# Designing a minibinder against adenylyl-sulfate kinase

This site on an Actinomycetes adenylyl-sulfate kinase poses a problem of mixed chemistry. Its helices expose leucines, an isoleucine and a tryptophan among arginines, glutamates and other polar residues, so a binder has to cover an oily surface while accommodating the charges around it.

Target sequence: MNGATVWLTGLPSAGKSTIARALAERLRSGRRVEVLDGDEIRAHLSPGLGFSREDRIENVRRVGWLAQLLARNGVLAVVPVIAPYAEARREVRAAHEAAGTPYLEVYVATPLDTCAQRDVKGLYARRARGELTGLTGVDDPYEPPEEPELTVDTRACAPAGTAAQVHAALRERGLA

Starting binder, 66 residues: QEESEDEEKREKILRHVKFAKKLLENFEGEDSEKVIQEFLELLAKFDGEFSIEELEAAFEEFAASQ

This is the structural model for those sequences.
């Protein structure tokens, strides 16, 4: 079965990591799946990068290279990453297309109010207390994808149901 | 001072090779060797502090210690 990348982009606390893990659980019995958690990957591949536009773009580029490495070796890479700038996402897509590796962009379009209320990692609360700056969607921009293969919103469907939608999109493409 | 810098460098390279091993546990046999090599090449490109040869040697040493 051919490898591929499922790229989950959206605001902090949109549900990306929860969806990624649920998707991986559904697929692991039938194929190789690897979840590339953006925070974990940044700690290892990008330890010298900060949160400037340039650094966020470079981090996304690095995650994209790792995802493509896995995809062209038969792995389904599931990448839950904010990836706020469209320029970087377009570059990752283009690299996958040039190499003939399928790329499925999933926009987790959970609105800012809902993300801030959930505040899974406490980042919104820390920003509100002045303990952090540069929070994507609040201080720094998030540029929504224009033509994602799939748009989901975790208000409309629990993570398991959202993972089922992504799974169905993969089946339609012969990747699951 | 120089020992401290050398120790810090060794800790960084070890962190990279541990991550490489963890990431690649899902690959077996010939596939794992190819993927590991490609991943170490990406690290050499991104970090710039370590050559591919240094990363390969560190990875082999780490793997032998398991």
């Amino acid at each position: 079965m051919n490898g591929a990348t499922v790229w989950l982009t959206g605001l902090p606390s949109a549900g990306k990591s929860t969806i990624a893990r649920a998707l991986a659980e559904r697929l692991r019995s039938g194929r190789r799946v690897e979840v590339l958690d953006g925070d974990e990957i940044r700690a290892h591949l990008s330890p010298g990068l900060g949160f400037s536009r340039e650094d966020r773009i470079e981090n996304v580029r690095r995650v994209g290279w790792l995802a493509q490495l896995l995809a062209r070796n038969g792995v389904l890479a599931v990448v839950p990453v904010i990836a706020p700038y469209a320029e970087a996402r377009r570059e990752v897509r283009a690299a996958h297309e040039a190499a003939g590796t399928p790329y499925l962009e999933v926009y987790v379009a959970t609105p800012l109010d809902t993300c801030a209320q959930r505040d899974v990692k406490g980042l919104y609360a820390r920003r509100a207390r002045g303990e952090l700056t540069g929070l994507t969607g609040v201080d720094d921009p998030y540029e929504p994808p224009e033509e994602p293969e799939l748009t989901v919103d975790t208000r409309a469907c629990a993570p398991a149901g959202t993972a089922a939608q992504v799974h169905a999109a993969l089946r339609e493409r012969g990747l699951a | 001072q120089e020992e401290s810098e050398d120790e810090e460098k060794r800790e960084k390279i070890l962190r990279h090779v541990k991550f490489a091993k963890k990431l690649l546990e899902n690959f077996e046999g010939e596939d794992s060797e190819k993927v590991i090599q490609e991943f170490l090449e990406l690290l050499a490109k991104f970090d710039g502090e370590f050559s591919i040869e240094e990363l390969e040697a560190a990875f082999e040493e780490f793997a032998a210690s398991q």

All structures and outcomes here were computed, and none was confirmed by experiment.

At the start, the binder's first helix laid F19 against target I41 and H44, and L23 against target E34 and L66. A loop carrying N26 and F27 led to the second helix, where E38, F39, L42 and F46 lined the target surface formed by R62, W65, L66, L69 and R72. Each step mutated the best design so far and was compared with it.

## The surface around target W65

Step 1 changed L to S at position 23 and L to Y at position 42, and the modelled interface deteriorated. Serine in the first helix gave up leucine's packing on target E34 and L66. Tyrosine still met target W65, but binder K45 and F46 lost touch with that ring. Either lost packing or crowding could have been responsible.

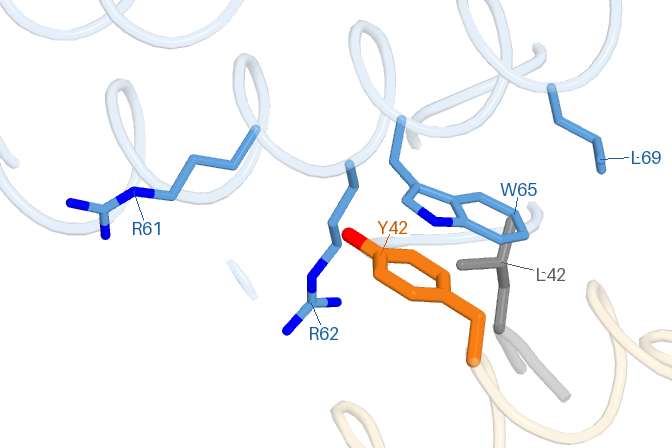
L to Y at position 42 near target R62, W65 and L69, with the old side chain gray, the new one orange and target residues blue. Each close-up shows one of several predicted models, with close polar atoms joined by dashes; a bond that most other predictions lack is treated as absent in the text.

Step 2, D to E at position 31 with F to I at position 46, brought a predicted gain. Aspartate had made no lasting contact, whereas the longer glutamate formed a salt bridge with target R32. Isoleucine kept phenylalanine's packing on target R62 and W65 and added L45. Binder K34 and E38 also gained hydrogen bonds to target N73. Both mutations were carried forward, their separate shares unknown.

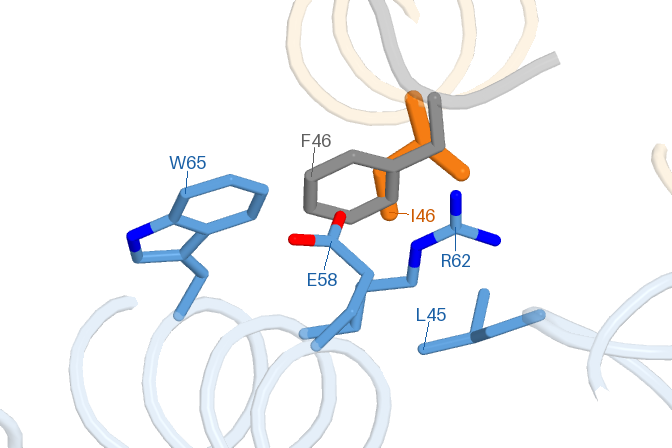
F to I at position 46, with target L45, R62 and W65.

In step 3, N to K at position 26 and L to V at position 42 sent computed binding down. The loop lysine replaced a hydrogen bond to target E34 with a salt bridge and packing. Valine, however, reached only target W65, where leucine had also covered L66 and L69. The shorter side chain may have left that hydrophobic patch underfilled.

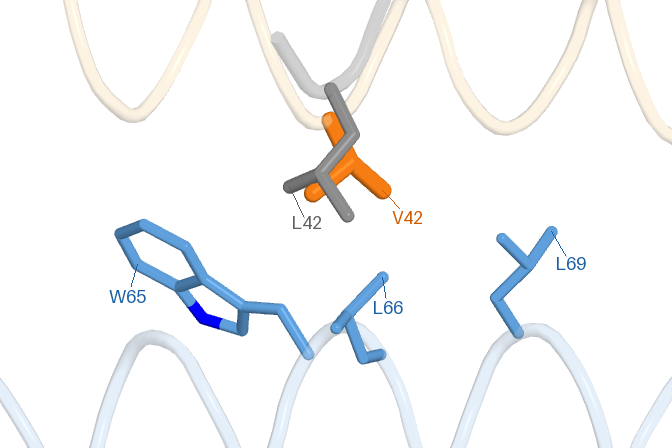
L to V at position 42, with target W65, L66 and L69.

Step 4 combined E to Q at position 38 with I to F at position 46, for a predicted loss. Neutral glutamine retained target L69 and N73 but could not preserve the salt bridge to R72. Restoring phenylalanine removed the contact with target L45. Both losses were plausible contributors.

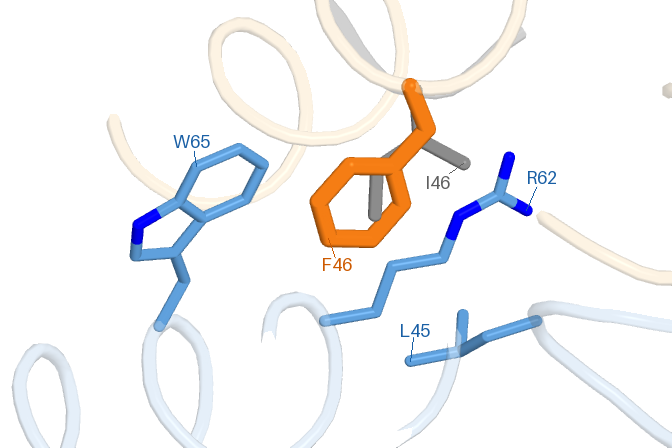
I to F at position 46, with target L45, R62 and W65.

## The first helix and the edge at target N73

Step 5 introduced F to M at position 19 and L to I at position 23, leaving the modelled interface about the same. Methionine touched target H44 without phenylalanine's packing on I41 and L45, while isoleucine took over leucine's contact with target L66. The lost packing apparently mattered little, and the best design so far stayed in place.

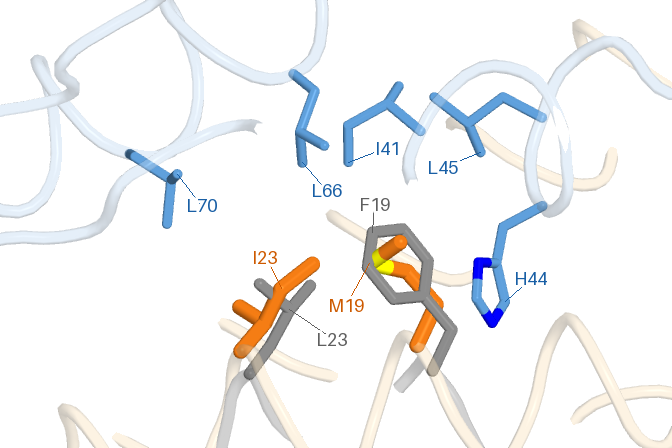
F to M at position 19 and L to I at position 23, with target I41, H44 and L66.

With K to H at position 34 and E to T at position 38, step 6 produced a large predicted loss. The original residues had both hydrogen-bonded to target N73, and E38 had also engaged L69 and R72. Shorter side chains might have failed to span that gap, but the variant could not be placed reliably on the target, so its contacts were unknown.

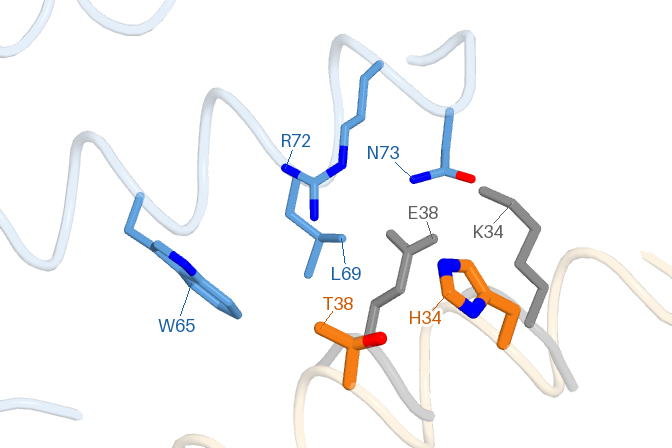
K to H at position 34 and E to T at position 38, with target L69, R72 and N73.

Computed binding fell sharply in step 7, which made F to I at position 19 and E to L at position 38. Again no dependable binding arrangement emerged. Leucine could offer neither charge to target R72 nor a hydrogen bond to N73, although replacing the ring that had covered target I41, H44 and L45 may also have contributed.

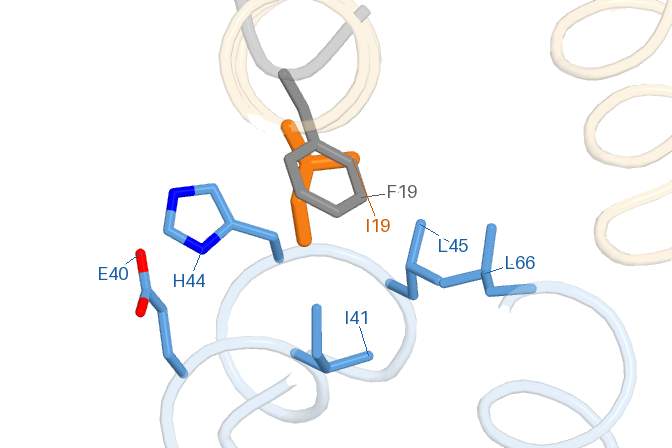
F to I at position 19, with target I41, H44 and L45.

Step 8 changed K to R at position 12 and L to F at position 24, and the modelled interface improved. Neither residue at position 12 held a contact with the target. Nor had L24, but the larger phenylalanine reached target L69 and L70. This hydrophobic packing was the likelier cause, though it was not tested alone, and the gain came despite lost polar contacts to target E34 and E40. Both mutations were kept.

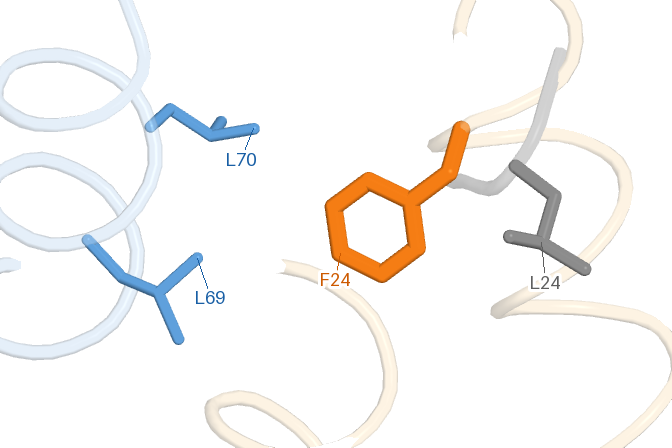
L to F at position 24, with target L69 and L70.

After E to S at position 38 and L to F at position 43, the design in step 9 was expected to be a weaker binder. Phenylalanine packed on target L45, which leucine had only grazed. Serine, though, lost target R72 and N73 and scarcely reached L69, and binder F24 also slipped off L69. The new packing seemingly could not compensate.

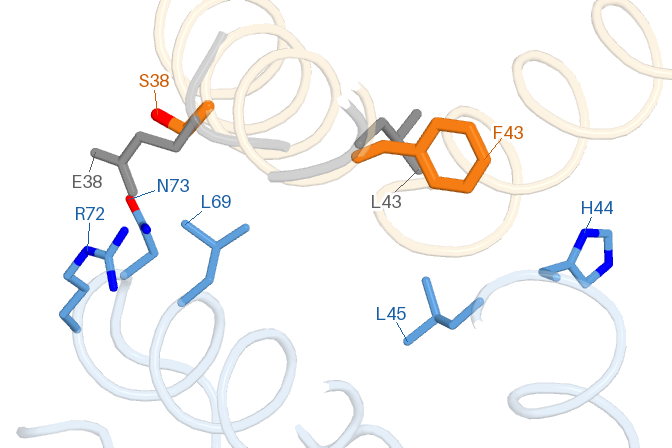
E to S at position 38 and L to F at position 43, with target L45, R72 and N73.

## Around target R32 and H44

Step 10 made a single mutation, N to L at position 26, and computed binding went down. A backbone hydrogen bond to target R32 gave way to packing on that residue. Farther off, binder L42 lost target L69 and binder I46 lost target L45, suggesting that the altered loop shifted how the second helix sat.

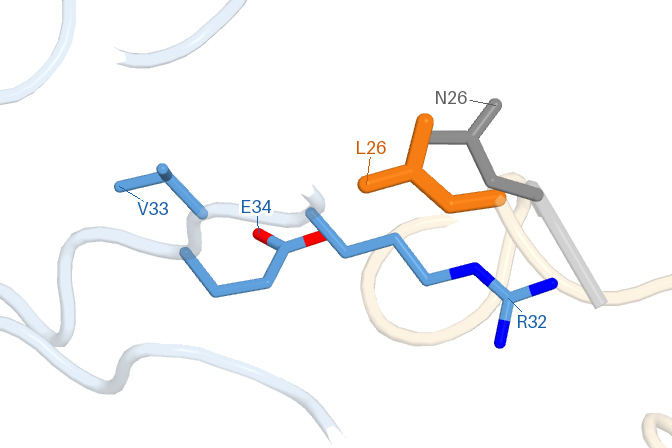
N to L at position 26, with target R32 and E34.

In step 11, F to Y at position 27 and E to A at position 31 made the modelled interface deteriorate markedly. Tyrosine remained on target R32 and V75 but lost N73, and alanine abolished the salt bridge to R32. Contacts also dropped away in both helices. The missing charge, the added hydroxyl or both may have unsettled this end of the interface.

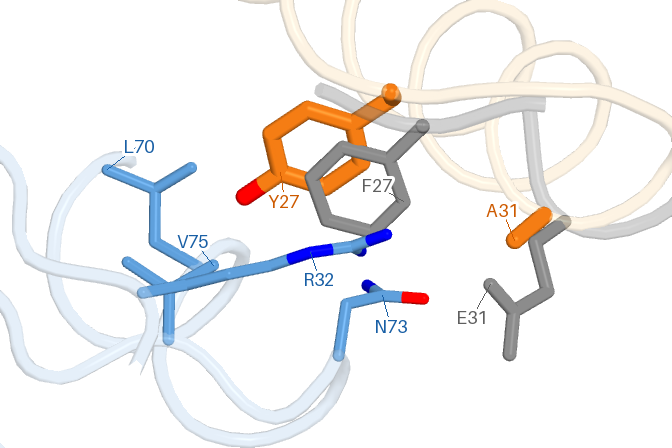
F to Y at position 27 and E to A at position 31, with target R32, N73 and V75.

F to Y at position 19, in step 12, left computed binding essentially level. The ring stayed on target I41 and H44 but lost L66, while binder K22 regained a salt bridge with target E40. This position seemed to have room for a hydroxyl, but phenylalanine was retained.

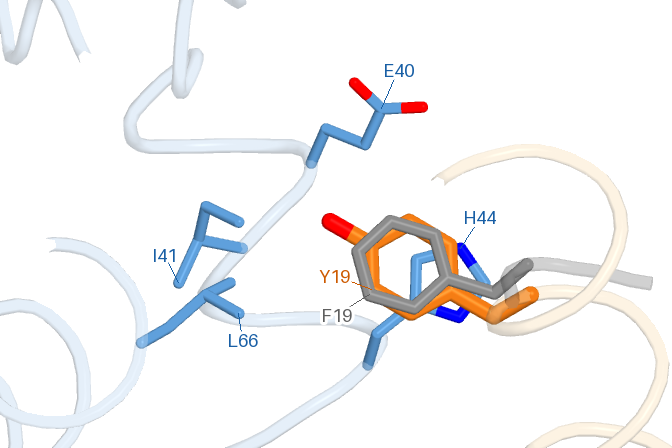
F to Y at position 19, with target I41, H44 and L66.

Step 13 tried N to G at position 26, with no clear predicted change, so asparagine stayed. Glycine lost the hydrogen bond and only brushed target R32, implying that the bond was dispensable. Glycine and asparagine both tolerate backbone angles that leucine and lysine disfavor, so the shape of the loop may have mattered more.

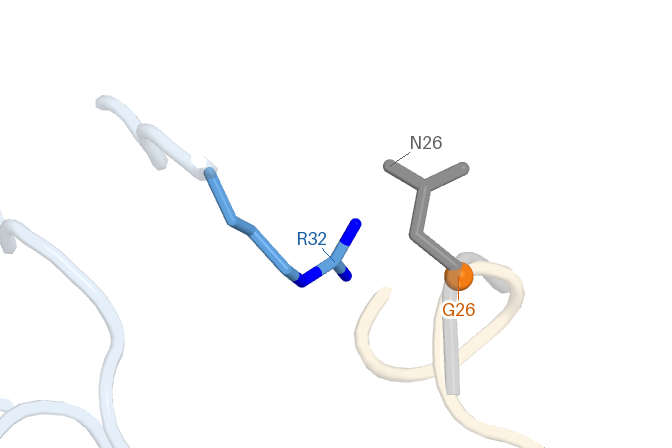
N to G at position 26, with target R32.

## The hydrophobic patch and its borders

Step 14 paired F to Y at position 24 with L to W at position 42 and gave a predicted loss. Tyrosine no longer rested on target L69 and L70, perhaps because its hydroxyl suited those leucines poorly. Tryptophan kept target W65 and L66 but traded L69 for R62. Binder L23 also lost its packing, consistent with bulk pushing the surfaces out of register.

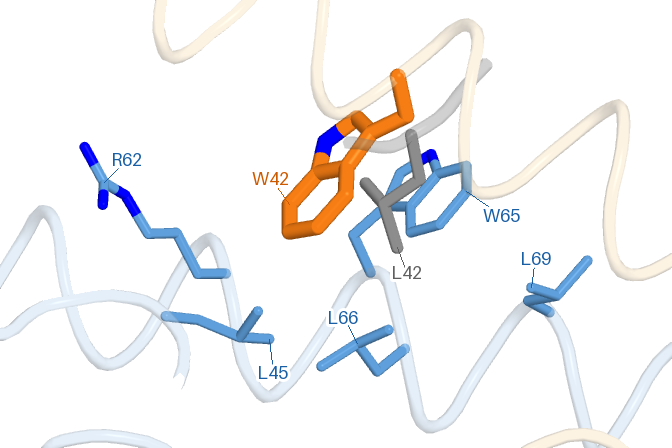
L to W at position 42, with target R62, W65, L66 and L69.

L to E at position 42, alone in step 15, drove computed binding far down. Glutamate stayed against target W65 and even formed a salt bridge with R72, but abandoned L66 and L69. Placing a charge on this oily patch probably cost much more than the ion pair returned.

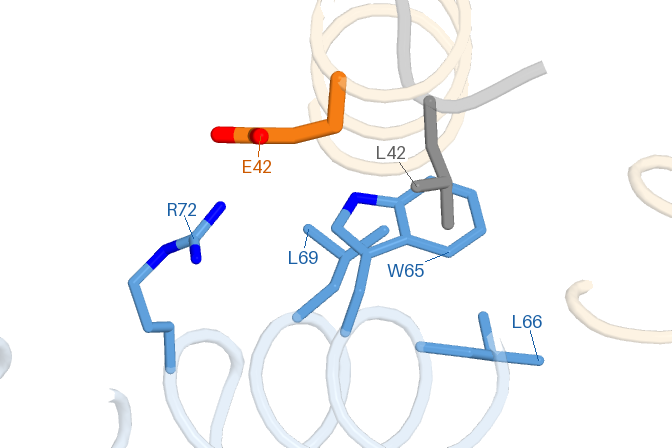
L to E at position 42, with target W65, L66, L69 and R72.

Step 16 changed D to F at position 47, and the design was expected to be a stronger binder. Aspartate, in the loop after the second helix, had formed no persistent contact. Phenylalanine packed on target L45 and P47, presumably extending the buried nonpolar surface, although binder F19 lost target L66. The mutation joined the best design so far.

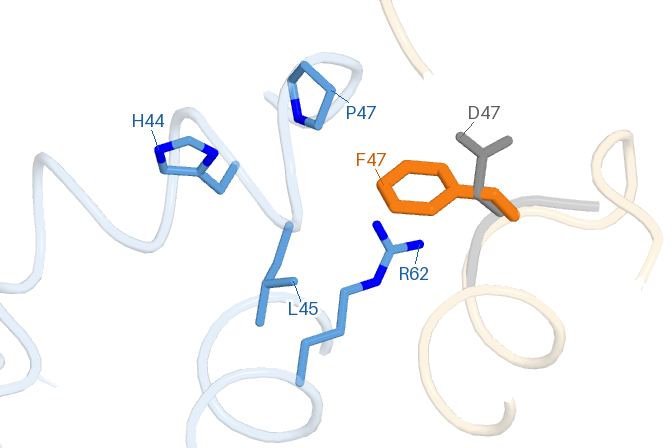
D to F at position 47, with target L45 and P47.

Step 17 revisited F to Y at position 19 in this new background, and the modelled interface again held about steady. Tyrosine kept target H44 and exchanged I41 for E40. Binder K22 paired with target E40, while binder I46 lost target L45. These shifts may have offset one another, and the mutation was not adopted.

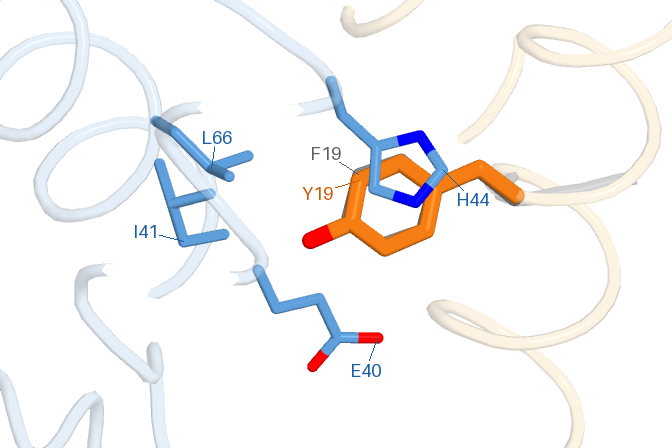
F to Y at position 19, with target E40, I41 and H44.

## What the target asks of a binder

The best design overall came from step 16, with a confidently modelled interface and a large predicted gain over the start. It carried K to R at position 12, L to F at 24, D to E at 31, F to I at 46 and D to F at 47.

Final sequence: QEESEDEEKRERILRHVKFAKKLFENFEGEESEKVIQEFLELLAKIFGEFSIEELEAAFEEFAASQ

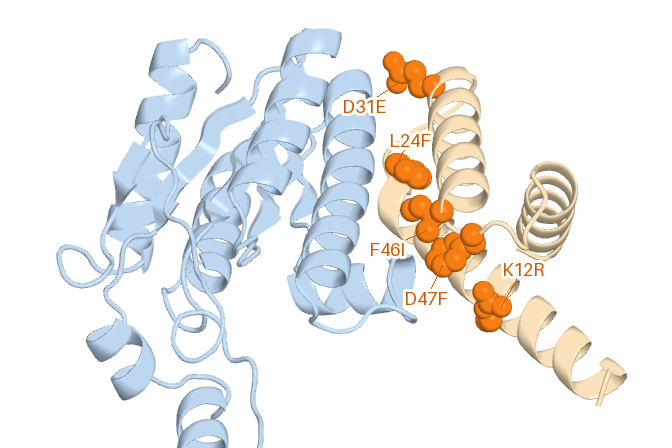
The final complex, with the target pale blue, the binder pale orange and side chains that differ from the start as orange spheres.

The predictions favored a continuous hydrophobic face on the binder: leucine at 42 against target W65, L66 and L69, supported by L23 and F39, with phenylalanine at 24 over target L69 and L70. Isoleucine at 46 and phenylalanine at 47 extended it across target L45, and F27 covered target V75. At the rim, they favored long polar side chains, with glutamate at 31 for target R32, glutamate at 38 for target R72 and N73, and lysine at 34 for N73. Binder position 19 tolerated phenylalanine, tyrosine or methionine, and position 26 asparagine or glycine.

The clearest things to avoid, by these predictions, were a negative charge at binder position 42 and leucine at 26. Designs with a smaller or aromatic residue at 42, or without glutamate at 38, also fared worse, though each carried a second mutation that may have shared the blame.